Antibody Fv variants against urease subunit beta

The target is the beta subunit of urease, the enzyme that hydrolyzes urea, from Synechococcus sp. The site is a surface of beta strands and their adjoining loops, rich in polar and charged side chains.

Target sequence: MAPLIPGELIPEPGELELNAGRPVTTISVANGGDRPVQVGSHFHFAEANAALQFDRDAARGQRLDIPAGTAIRFEPGDHRDVNLIPFAGHRRVIGFNGRINGPIDA

Starting Fv: VH: QVQLVQSGAEVKKPGSSVKVSCKASGYTSDYDIYSWVRQAPGQGLEWIGGIITVFDKTNYNAKFQGRVTITVDKSTTTAYMELSSLRSEDTAVYFCARYDLSRSRNREEVWGQGTTVTVSS VL: DIQMTQSPSSLSASVGDRVTITCKASQSIEFELAWYQQKPGKAPKFLIYAASNLASGVPDRFSGSGSGTDFTLTISSLQPEDFATYFCQQRISSPYTFGQGTKLEIK

Here is the predicted structure of the unmutated complex.
């Protein structure tokens, strides 16, 4: 089947992250742009707007550790720490989970 | 191991300007943030502003907006802070600090030795 | 601006004591708190970031805790080199304001 089910990860059954505790990764994020950037709770953080400067490799496969349906607003010229957690327990494709945070206007 | 060396002490008259330099040596990157913080005699710490090096993007404490300019010269790895229209209450030690955005672990923030600026008539 | 209030303003302690210093924010700063140590005539030294993470090279007798508005720095067994002034700083939004400082003196 050429089209994959949205959210389905590469089929590697029995992976250790099933129901594993979610380790927290703390990174520092700066907004070097002229406009605010908002990132929602379920957005794949490594794909956030290019105006945000942070360790994108460390952010791979992760989302903001904030309540569902909420967001963090990154003001121009500011920097702050955020906590990231892996997407829960499954190796699903994360990029389709951006409903709450959709594309943030650049 | 980054070291920050600041320019020497300054004595200034009210109404003049001062420009403090902060030269970084050792490993540096375009992902550095340079910040400026001051401490008046016997007082606490006050954040003045900072610059995100790769974007050349400044951010200032509103208290200093219009009187402060922060820059970085990437070719010399030197940050600058210029404060104009000096008053006696601007007498303080001015520190620069450098923070590396590219690290998620083993974070460090390195501070310069401080530059004493005295504003008196 | 977010106001940061430290308690106590000063304290005296002996080598080997467990010391706690508190920092209270005027509004939630989540976990976005840093701690600094400053000795007379020296620049501040970065100790703790994101409330509880030790900065590079900081001894493990230092620890931080708290979230929201109430934060604590703890030194589990005070050493002679720990006599200094300690500052908290909120890092959630500019201006990145500091507490007024807590002076830790030898008893």
């Amino acid at each position: 089947m050429a089209p994959l089910i949205p959210g389905e990860l590469i089929p590697e059954p029995g992976e250790l992250e099933l129901n594993a505790g979610r380790p927290v990764t703390t990174i520092s994020v700066a907004n070097g742009g002229d406009r605010p950037v908002q990132v929602g709770s379920h957005f794949h953080f490594a794909e956030a707007n290019a105006a945000l400067q942070f360790d994108r490799d460390a952010a791979r496969g992760q989302r903001l550790d904030i309540p569902a349906g909420t967001a963090i607003r990154f003001e121009p010229g500011d920097h702050r720490d955020v906590n990231l957690i892996p997407f829960a327990g499954h190796r699903r494709v994360i990029g389709f989970n951006g409903r709450i945070n959709g594309p943030i206007d650049a | 191991q980054v070291q920050l060396v600041q320019s020497g002490a300054e004595v200034k008259k009210p109404g003049s300007s001062v420009k403090v330099s902060c030269k970084a040596s050792g490993y540096t990157s375009d992902y550095d943030i340079y910040s400026w913080v001051r401490q008046a005699p016997g007082q606490g710490l006050e954040w003045i502003g900072g610059i995100i090096t790769v974007f050349d993007k400044t951010n200032y404490n509103a208290k200093f907006q219009g009187r402060v300019t922060i820059t970085v010269d990437k070719s010399t790895t030197t940050a600058y802070m210029e404060l104009s229209s000096l008053r006696s209450e601007d007498t303080a030690v001015y520190f620069c600090a450098r923070y590396d955005l590219s690290r998620s672990r083993n974070r460090e923030e390195v501070w310069g030795q401080g530059t004493t600026v005295t504003v008196s008539s | 601006d977010i106001q940061m209030t430290q308690s106590p303003s000063s304290l005296s302690a002996s080598v080997g004591d467990r010391v706690t210093i508190t920092c209270k924010a005027s509004q939630s700063i989540e976990f976005e708190l840093a701690w600094y140590q400053q000795k007379p005539g020296k620049a501040p030294k970065f100790l703790i970031y994101a409330a509880s993470n030790l900065a590079s090279g900081v001894p493990d007798r230092f620890s931080g805790s708290g979230s929201g508005t109430d934060f604590t720095l703890t030194i589990s067994s005070l050493q002679p080199e720990d006599f200094a002034t300690y500052f908290c700083q909120q890092r959630i939004s500019s201006p990145y304001t500091f507490g007024q400082g807590t002076k830790l003196e030898i008893k």

Antibody residues carry HC or LC for the heavy or light chain, and residues without a prefix belong to the target. Numbering runs sequentially along each chain. All structures and binding outcomes here are computer predictions, with nothing measured. Each design is built on and compared with the best one so far, called the template, which is initially the starting Fv.

The first design, LC Y49K, is predicted to bind far worse. This framework tyrosine only grazes D81, and the lysine settles against T26 without pairing with the aspartate. Meanwhile HC R107 loses its salt bridge to D81 and its hydrogen bond to the T26 backbone, suggesting that the added positive charge displaces the arginine.

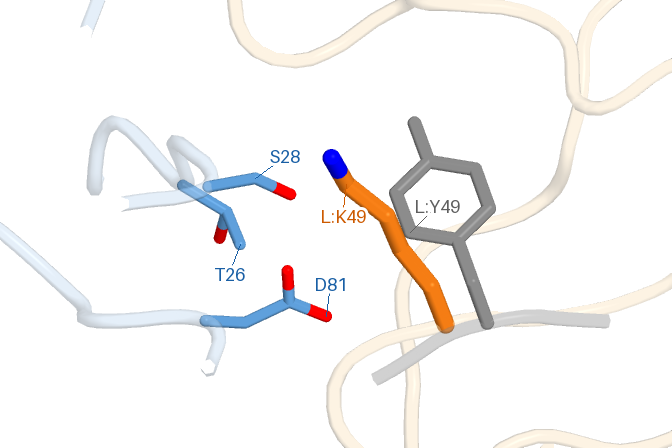
LC Y49K near T26, S28 and D81, with the old side chain in gray, the new one in orange and target residues in blue. Here and below, any dashes link polar atoms that lie close in one sampled model; a bond that most other predictions lack is treated as absent in the text.

HC S102K, in CDR-H3, is expected to reduce affinity. The serine hardly reaches D55, while the longer lysine rests on F54. Elsewhere, HC Y31 comes off Q53, HC F55 off A51 and HC K57 off G32. That lost packing may outweigh the contacts gained, and the starting Fv remains the template.

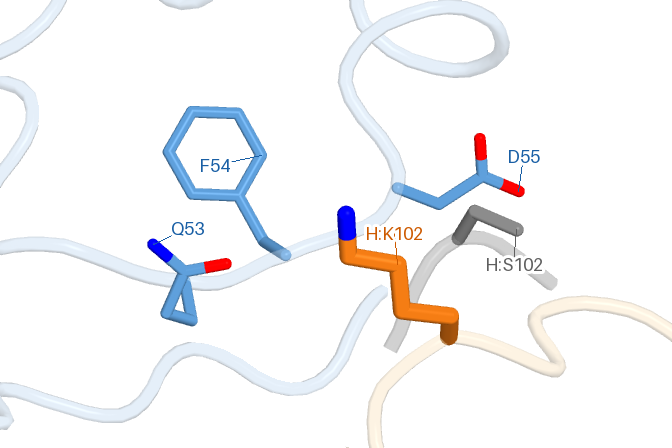
HC S102K with target residues Q53, F54 and D55.

HC Y99H, also in CDR-H3, is predicted to improve binding. Tyrosine lies against S28 and H79. Histidine gives up H79 but stays on S28 and hydrogen-bonds to it, so a compact polar ring plausibly suits this serine. LC N53 also gains a hydrogen bond to T26 as HC R107 loses its own to that residue's backbone. This design becomes the template.

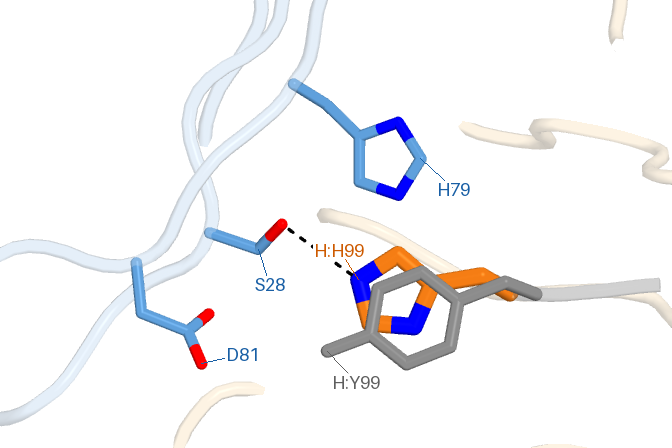
HC Y99H with target residues S28, H79 and D81.

HC F55S, in CDR-H2, is computed to be slightly unfavorable. Phenylalanine spans G32, A51 and Q53, whereas serine reaches only G32 and hydrogen-bonds to its backbone. That bond, with HC V54 moving against Q53, may make up for part of the missing ring. The phenylalanine stays.

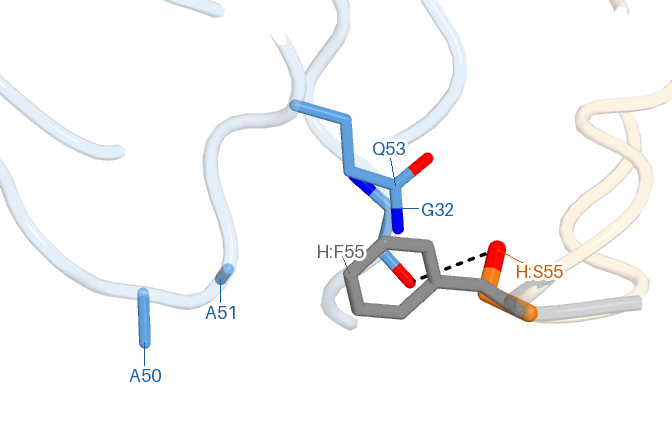
HC F55S beside the target's G32, A50, A51 and Q53.

The combination HC I33L + HC F55A + HC L101H is predicted to impair binding severely and is dropped. In the template, HC I33 of CDR-H1 contacts H79, HC F55 covers G32, A51 and Q53, and HC L101 of CDR-H3 lies across S28, A30 and Q53. The mutant cannot be placed reliably on the target, so its contacts are unknown. Altering hydrophobic packing in all three heavy-chain loops may be too much, but no single mutation can be blamed.

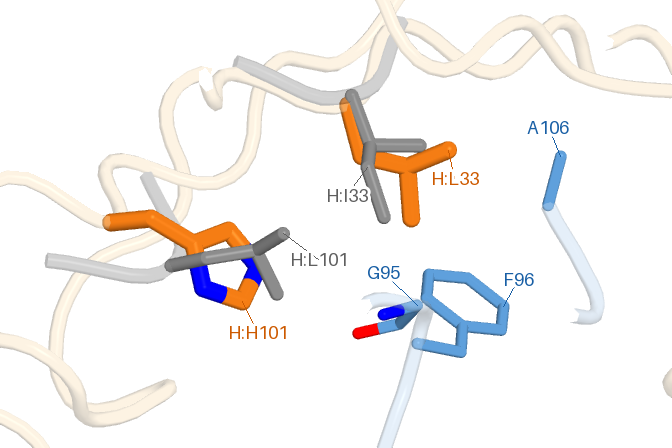
HC L101H and HC I33L with the target's G95, F96 and A106, the old binder overlaid on the new pose.

With HC S102K + LC E32N + LC I92D, the Fv is predicted to bind slightly better. LC E32, in CDR-L1, forms a salt bridge with R80 but also sits near the negative D81. Asparagine removes that charge and keeps the hydrogen bond to the D81 backbone. In CDR-L3, aspartate replaces an isoleucine that by now only brushes R80, and supplies a new salt bridge to it. HC K102 merely skims D55 and D57.

Relocating the acid plausibly keeps R80 paired while easing repulsion from D81. The individual contributions are unresolved, though, and HC S102K alone is unfavorable on the starting Fv. All three mutations enter the template.

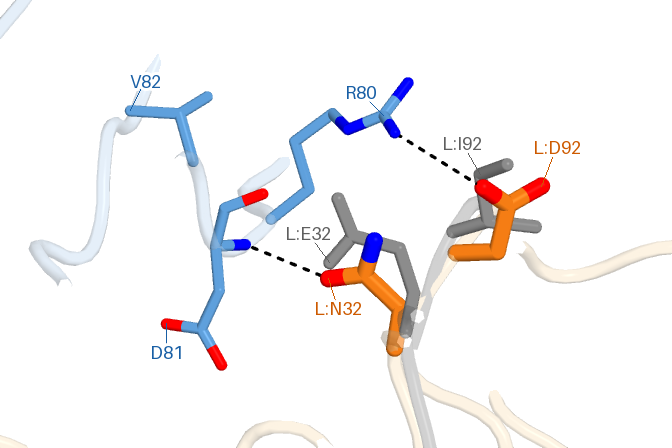
LC E32N and LC I92D beside the target's R80, D81 and V82.

LC F31I, in CDR-L1, leaves predicted binding about the same. Isoleucine covers D81, V82 and N83 just as phenylalanine does, so this stretch of strand does not seem to require an aromatic ring. The template is unchanged.

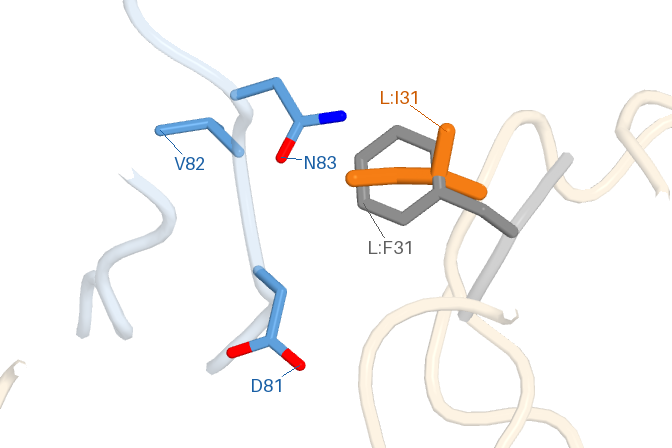
LC F31I with target residues D81, V82 and N83.

Back in the framework, LC Y49E is expected to reduce affinity. The tyrosine rests on T26 in this template. Glutamate trades that contact for a hydrogen bond to S28 and brings a negative charge close to D81, while LC A50 loses its contact with that aspartate. Repulsion may contribute, but since lysine also fares poorly, the broader inference is that a neutral ring suits this spot better than either charge.

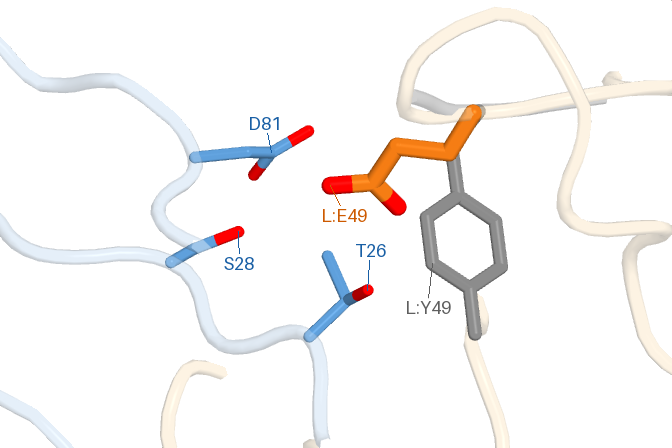
LC Y49E near the target's T26, S28 and D81.

HC F55H is computed to be roughly neutral and is not adopted. Histidine loses A51 but still contacts G32 and Q53, adding a hydrogen bond to the glutamine. Alongside the serine result, this suggests a mild preference for a ring that can reach both residues.

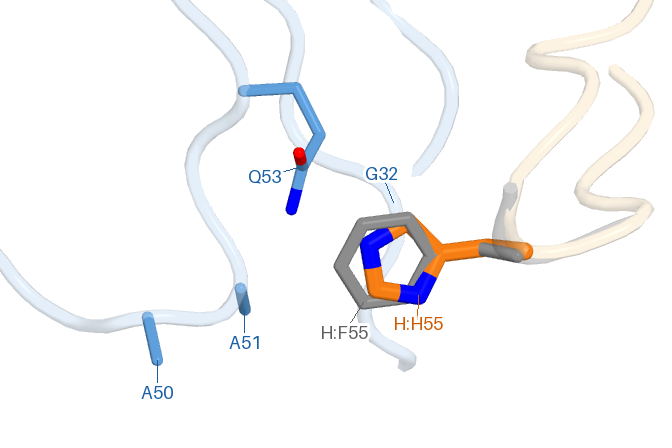
HC F55H beside the target's G32, A50, A51 and Q53.

HC V54G, in CDR-H2, is expected to enhance affinity. Valine leans on Q53, glycine scarcely meets it, and no other contact changes, so the contacts do not explain the gain. Glycine might let the loop adopt a more comfortable backbone conformation, but that is conjecture. The mutation joins the template.

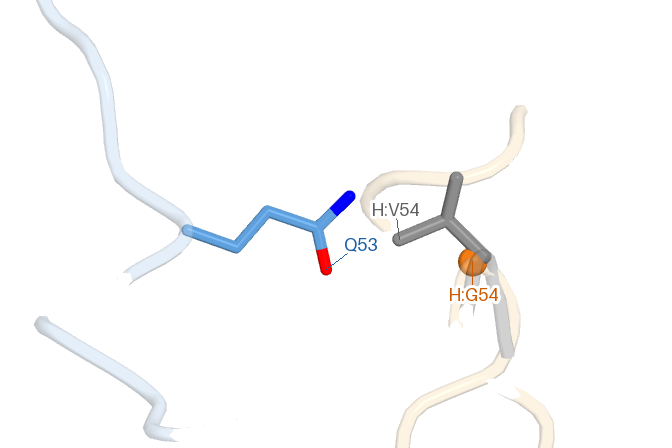
HC V54G next to the target's Q53.

The HC H99K design is predicted to bind worse. Lysine preserves the hydrogen bond to S28 but not the ring's packing against it. HC L101 also leaves A30, and HC R107 loses its salt bridge with D81. A flexible, charged chain appears to be a poor substitute for a ring here, and histidine stays.

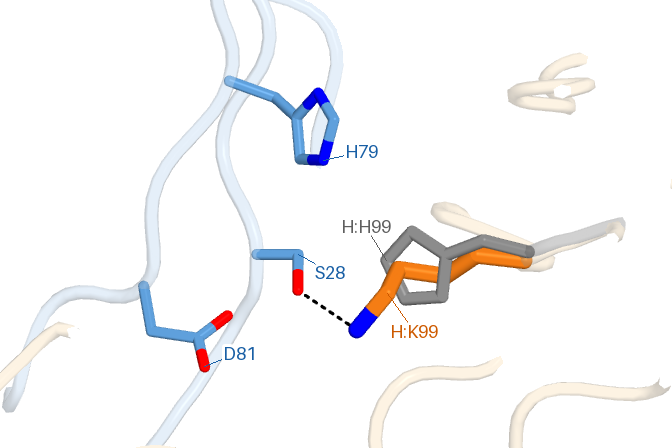
HC H99K with target residues S28, H79 and D81.

The reversion HC H99Y makes little difference to predicted binding. Tyrosine again lies on S28 and H79 without the hydrogen bond, and HC R107 regains the T26 backbone while LC Y49 and LC N53 lose their T26 contacts. Histidine's earlier advantage may therefore depend on the surrounding sequence. The template keeps HC H99.

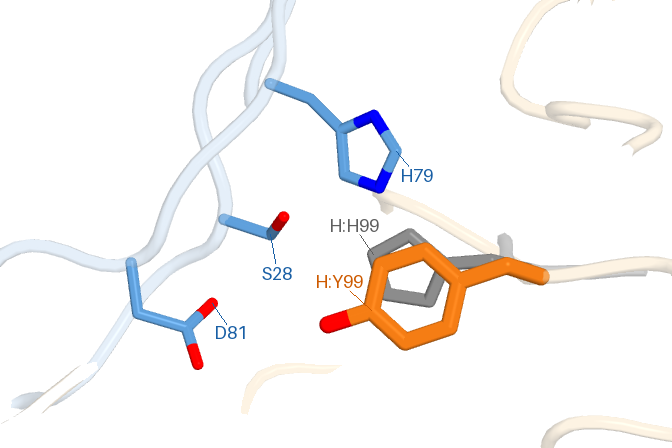
HC H99Y with target residues S28, H79 and D81.

HC L101R is predicted to impair binding. Leucine lies across S28, A30 and Q53. Arginine still contacts S28 and A30 and hydrogen-bonds to the backbones and side chains of S28 and Q53. However, HC H99 loses its hold on S28, and HC S104 its bond to D55. The new bonds probably do not repay the cost of displacing neighbors and partly burying a charge, and leucine is retained.

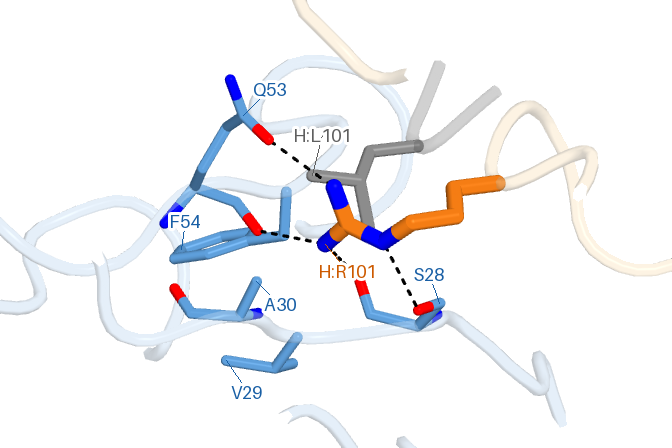
HC L101R among the target's S28, V29, A30, Q53 and F54.

For LC F31H, expected affinity is essentially unchanged, and the template stays as it is. Histidine keeps the phenylalanine's contact with N83 and exchanges packing on D81 and V82 for a hydrogen bond to the D81 backbone. The position seems to accept polar as well as hydrophobic side chains.

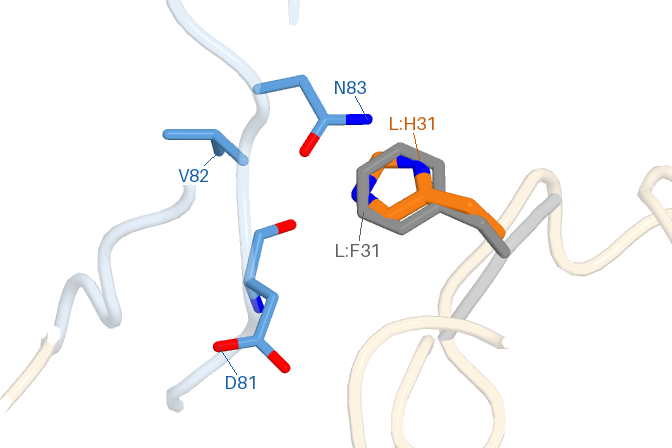
LC F31H with target residues D81, V82 and N83.

HC K57W, in CDR-H2, is computed to be strongly unfavorable. Lysine runs along G32, P76 and G77 and forms a salt bridge with D34. Tryptophan cannot pair with that charge and instead sits on G77 and H79, bonding to the G77 backbone. The antibody's pose shifts, taking HC I52 off A30 and G77. Both lost charge and added bulk are likely causes, and the lysine stays.

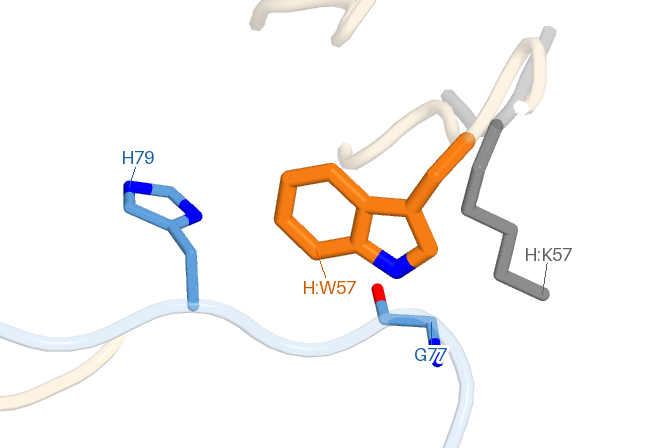
HC K57W with the target's G77 and H79, the old binder overlaid on the new pose.

HC L101S is expected to reduce affinity and is not kept. Serine hydrogen-bonds to Q53 but gives up the leucine's packing across S28, A30 and Q53. With both a small polar residue and a long charged one falling short, hydrophobic coverage looks like what this patch needs.

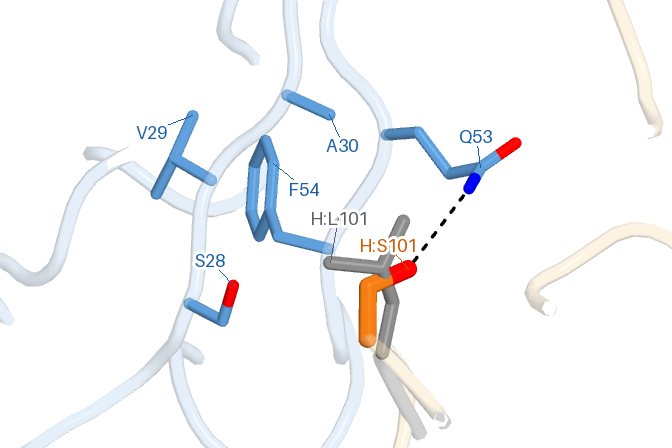
HC L101S among the target's S28, V29, A30, Q53 and F54.

HC R105K, in CDR-H3, is predicted to bind about as well as the template, which keeps its arginine. Neither side chain makes a lasting contact with the target and the charge is conserved, which fits the lack of effect, although HC H99 loses its packing against S28.

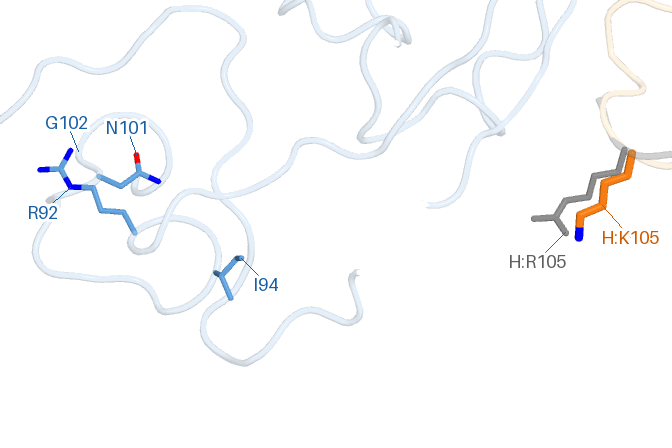
HC R105K shown with the target's R92, I94, N101 and G102.

LC Y49Q + LC A50R + LC Y96Q is predicted to bind far worse. LC Q49 leaves T26 to hydrogen-bond with D81. In CDR-L2, where alanine touches only D81, LC R50 extends over D81, V82 and N83 and adds hydrogen bonds. In CDR-L3, LC Y96 rests on H79 and bonds to its backbone and to D78, whereas glutamine hardly reaches H79. Losing that tyrosine is a plausible cause, but the three effects cannot be separated. None of the mutations is kept.

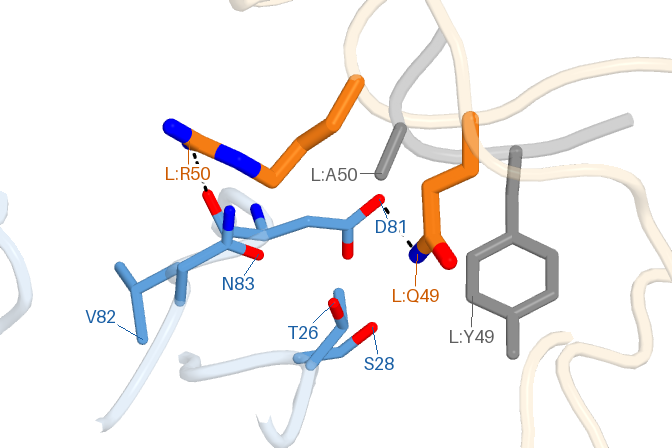
LC A50R and LC Y49Q near the target's T26, S28, D81, V82 and N83.

The best design overall carries HC V54G + HC Y99H + HC S102K + LC E32N + LC I92D. It is predicted to bind far better than the starting Fv, and its interface is modelled with confidence.

Final Fv: VH: QVQLVQSGAEVKKPGSSVKVSCKASGYTSDYDIYSWVRQAPGQGLEWIGGIITGFDKTNYNAKFQGRVTITVDKSTTTAYMELSSLRSEDTAVYFCARHDLKRSRNREEVWGQGTTVTVSS VL: DIQMTQSPSSLSASVGDRVTITCKASQSIEFNLAWYQQKPGKAPKFLIYAASNLASGVPDRFSGSGSGTDFTLTISSLQPEDFATYFCQQRDSSPYTFGQGTKLEIK

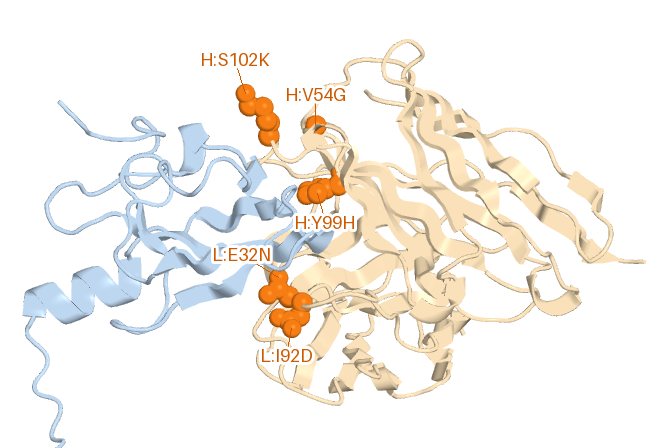
The whole final complex, with the target in pale blue, the binder in pale orange and side chains that differ from the start as orange spheres.

Against this target, the predictions favor a closely packed center surrounded by matched charges. The S28, A30 and Q53 patch prefers a hydrophobic side chain at HC 101, with a histidine or tyrosine ring at HC 99 against S28. CDR-H2 does best with glycine at HC 54, phenylalanine or histidine at HC 55, and lysine at HC 57 to pair with D34. Along the strand from D78 to N83, HC R107 pairs with D81, LC E30 and LC D92 pair with R80, neutral LC N32 bonds to the D81 backbone, and LC Y96 holds D78 and H79, though none of these is tested alone. LC 31 accepts phenylalanine, isoleucine or histidine, and HC 105 takes arginine or lysine.

The predictions argue against either charge at LC 49, lysine at HC 99, tryptophan at HC 57, and arginine or serine at HC 101. Several of these make new hydrogen bonds and still lower the expected affinity, so the favored approach is to preserve the existing packing and charge pairing before adding polar contacts.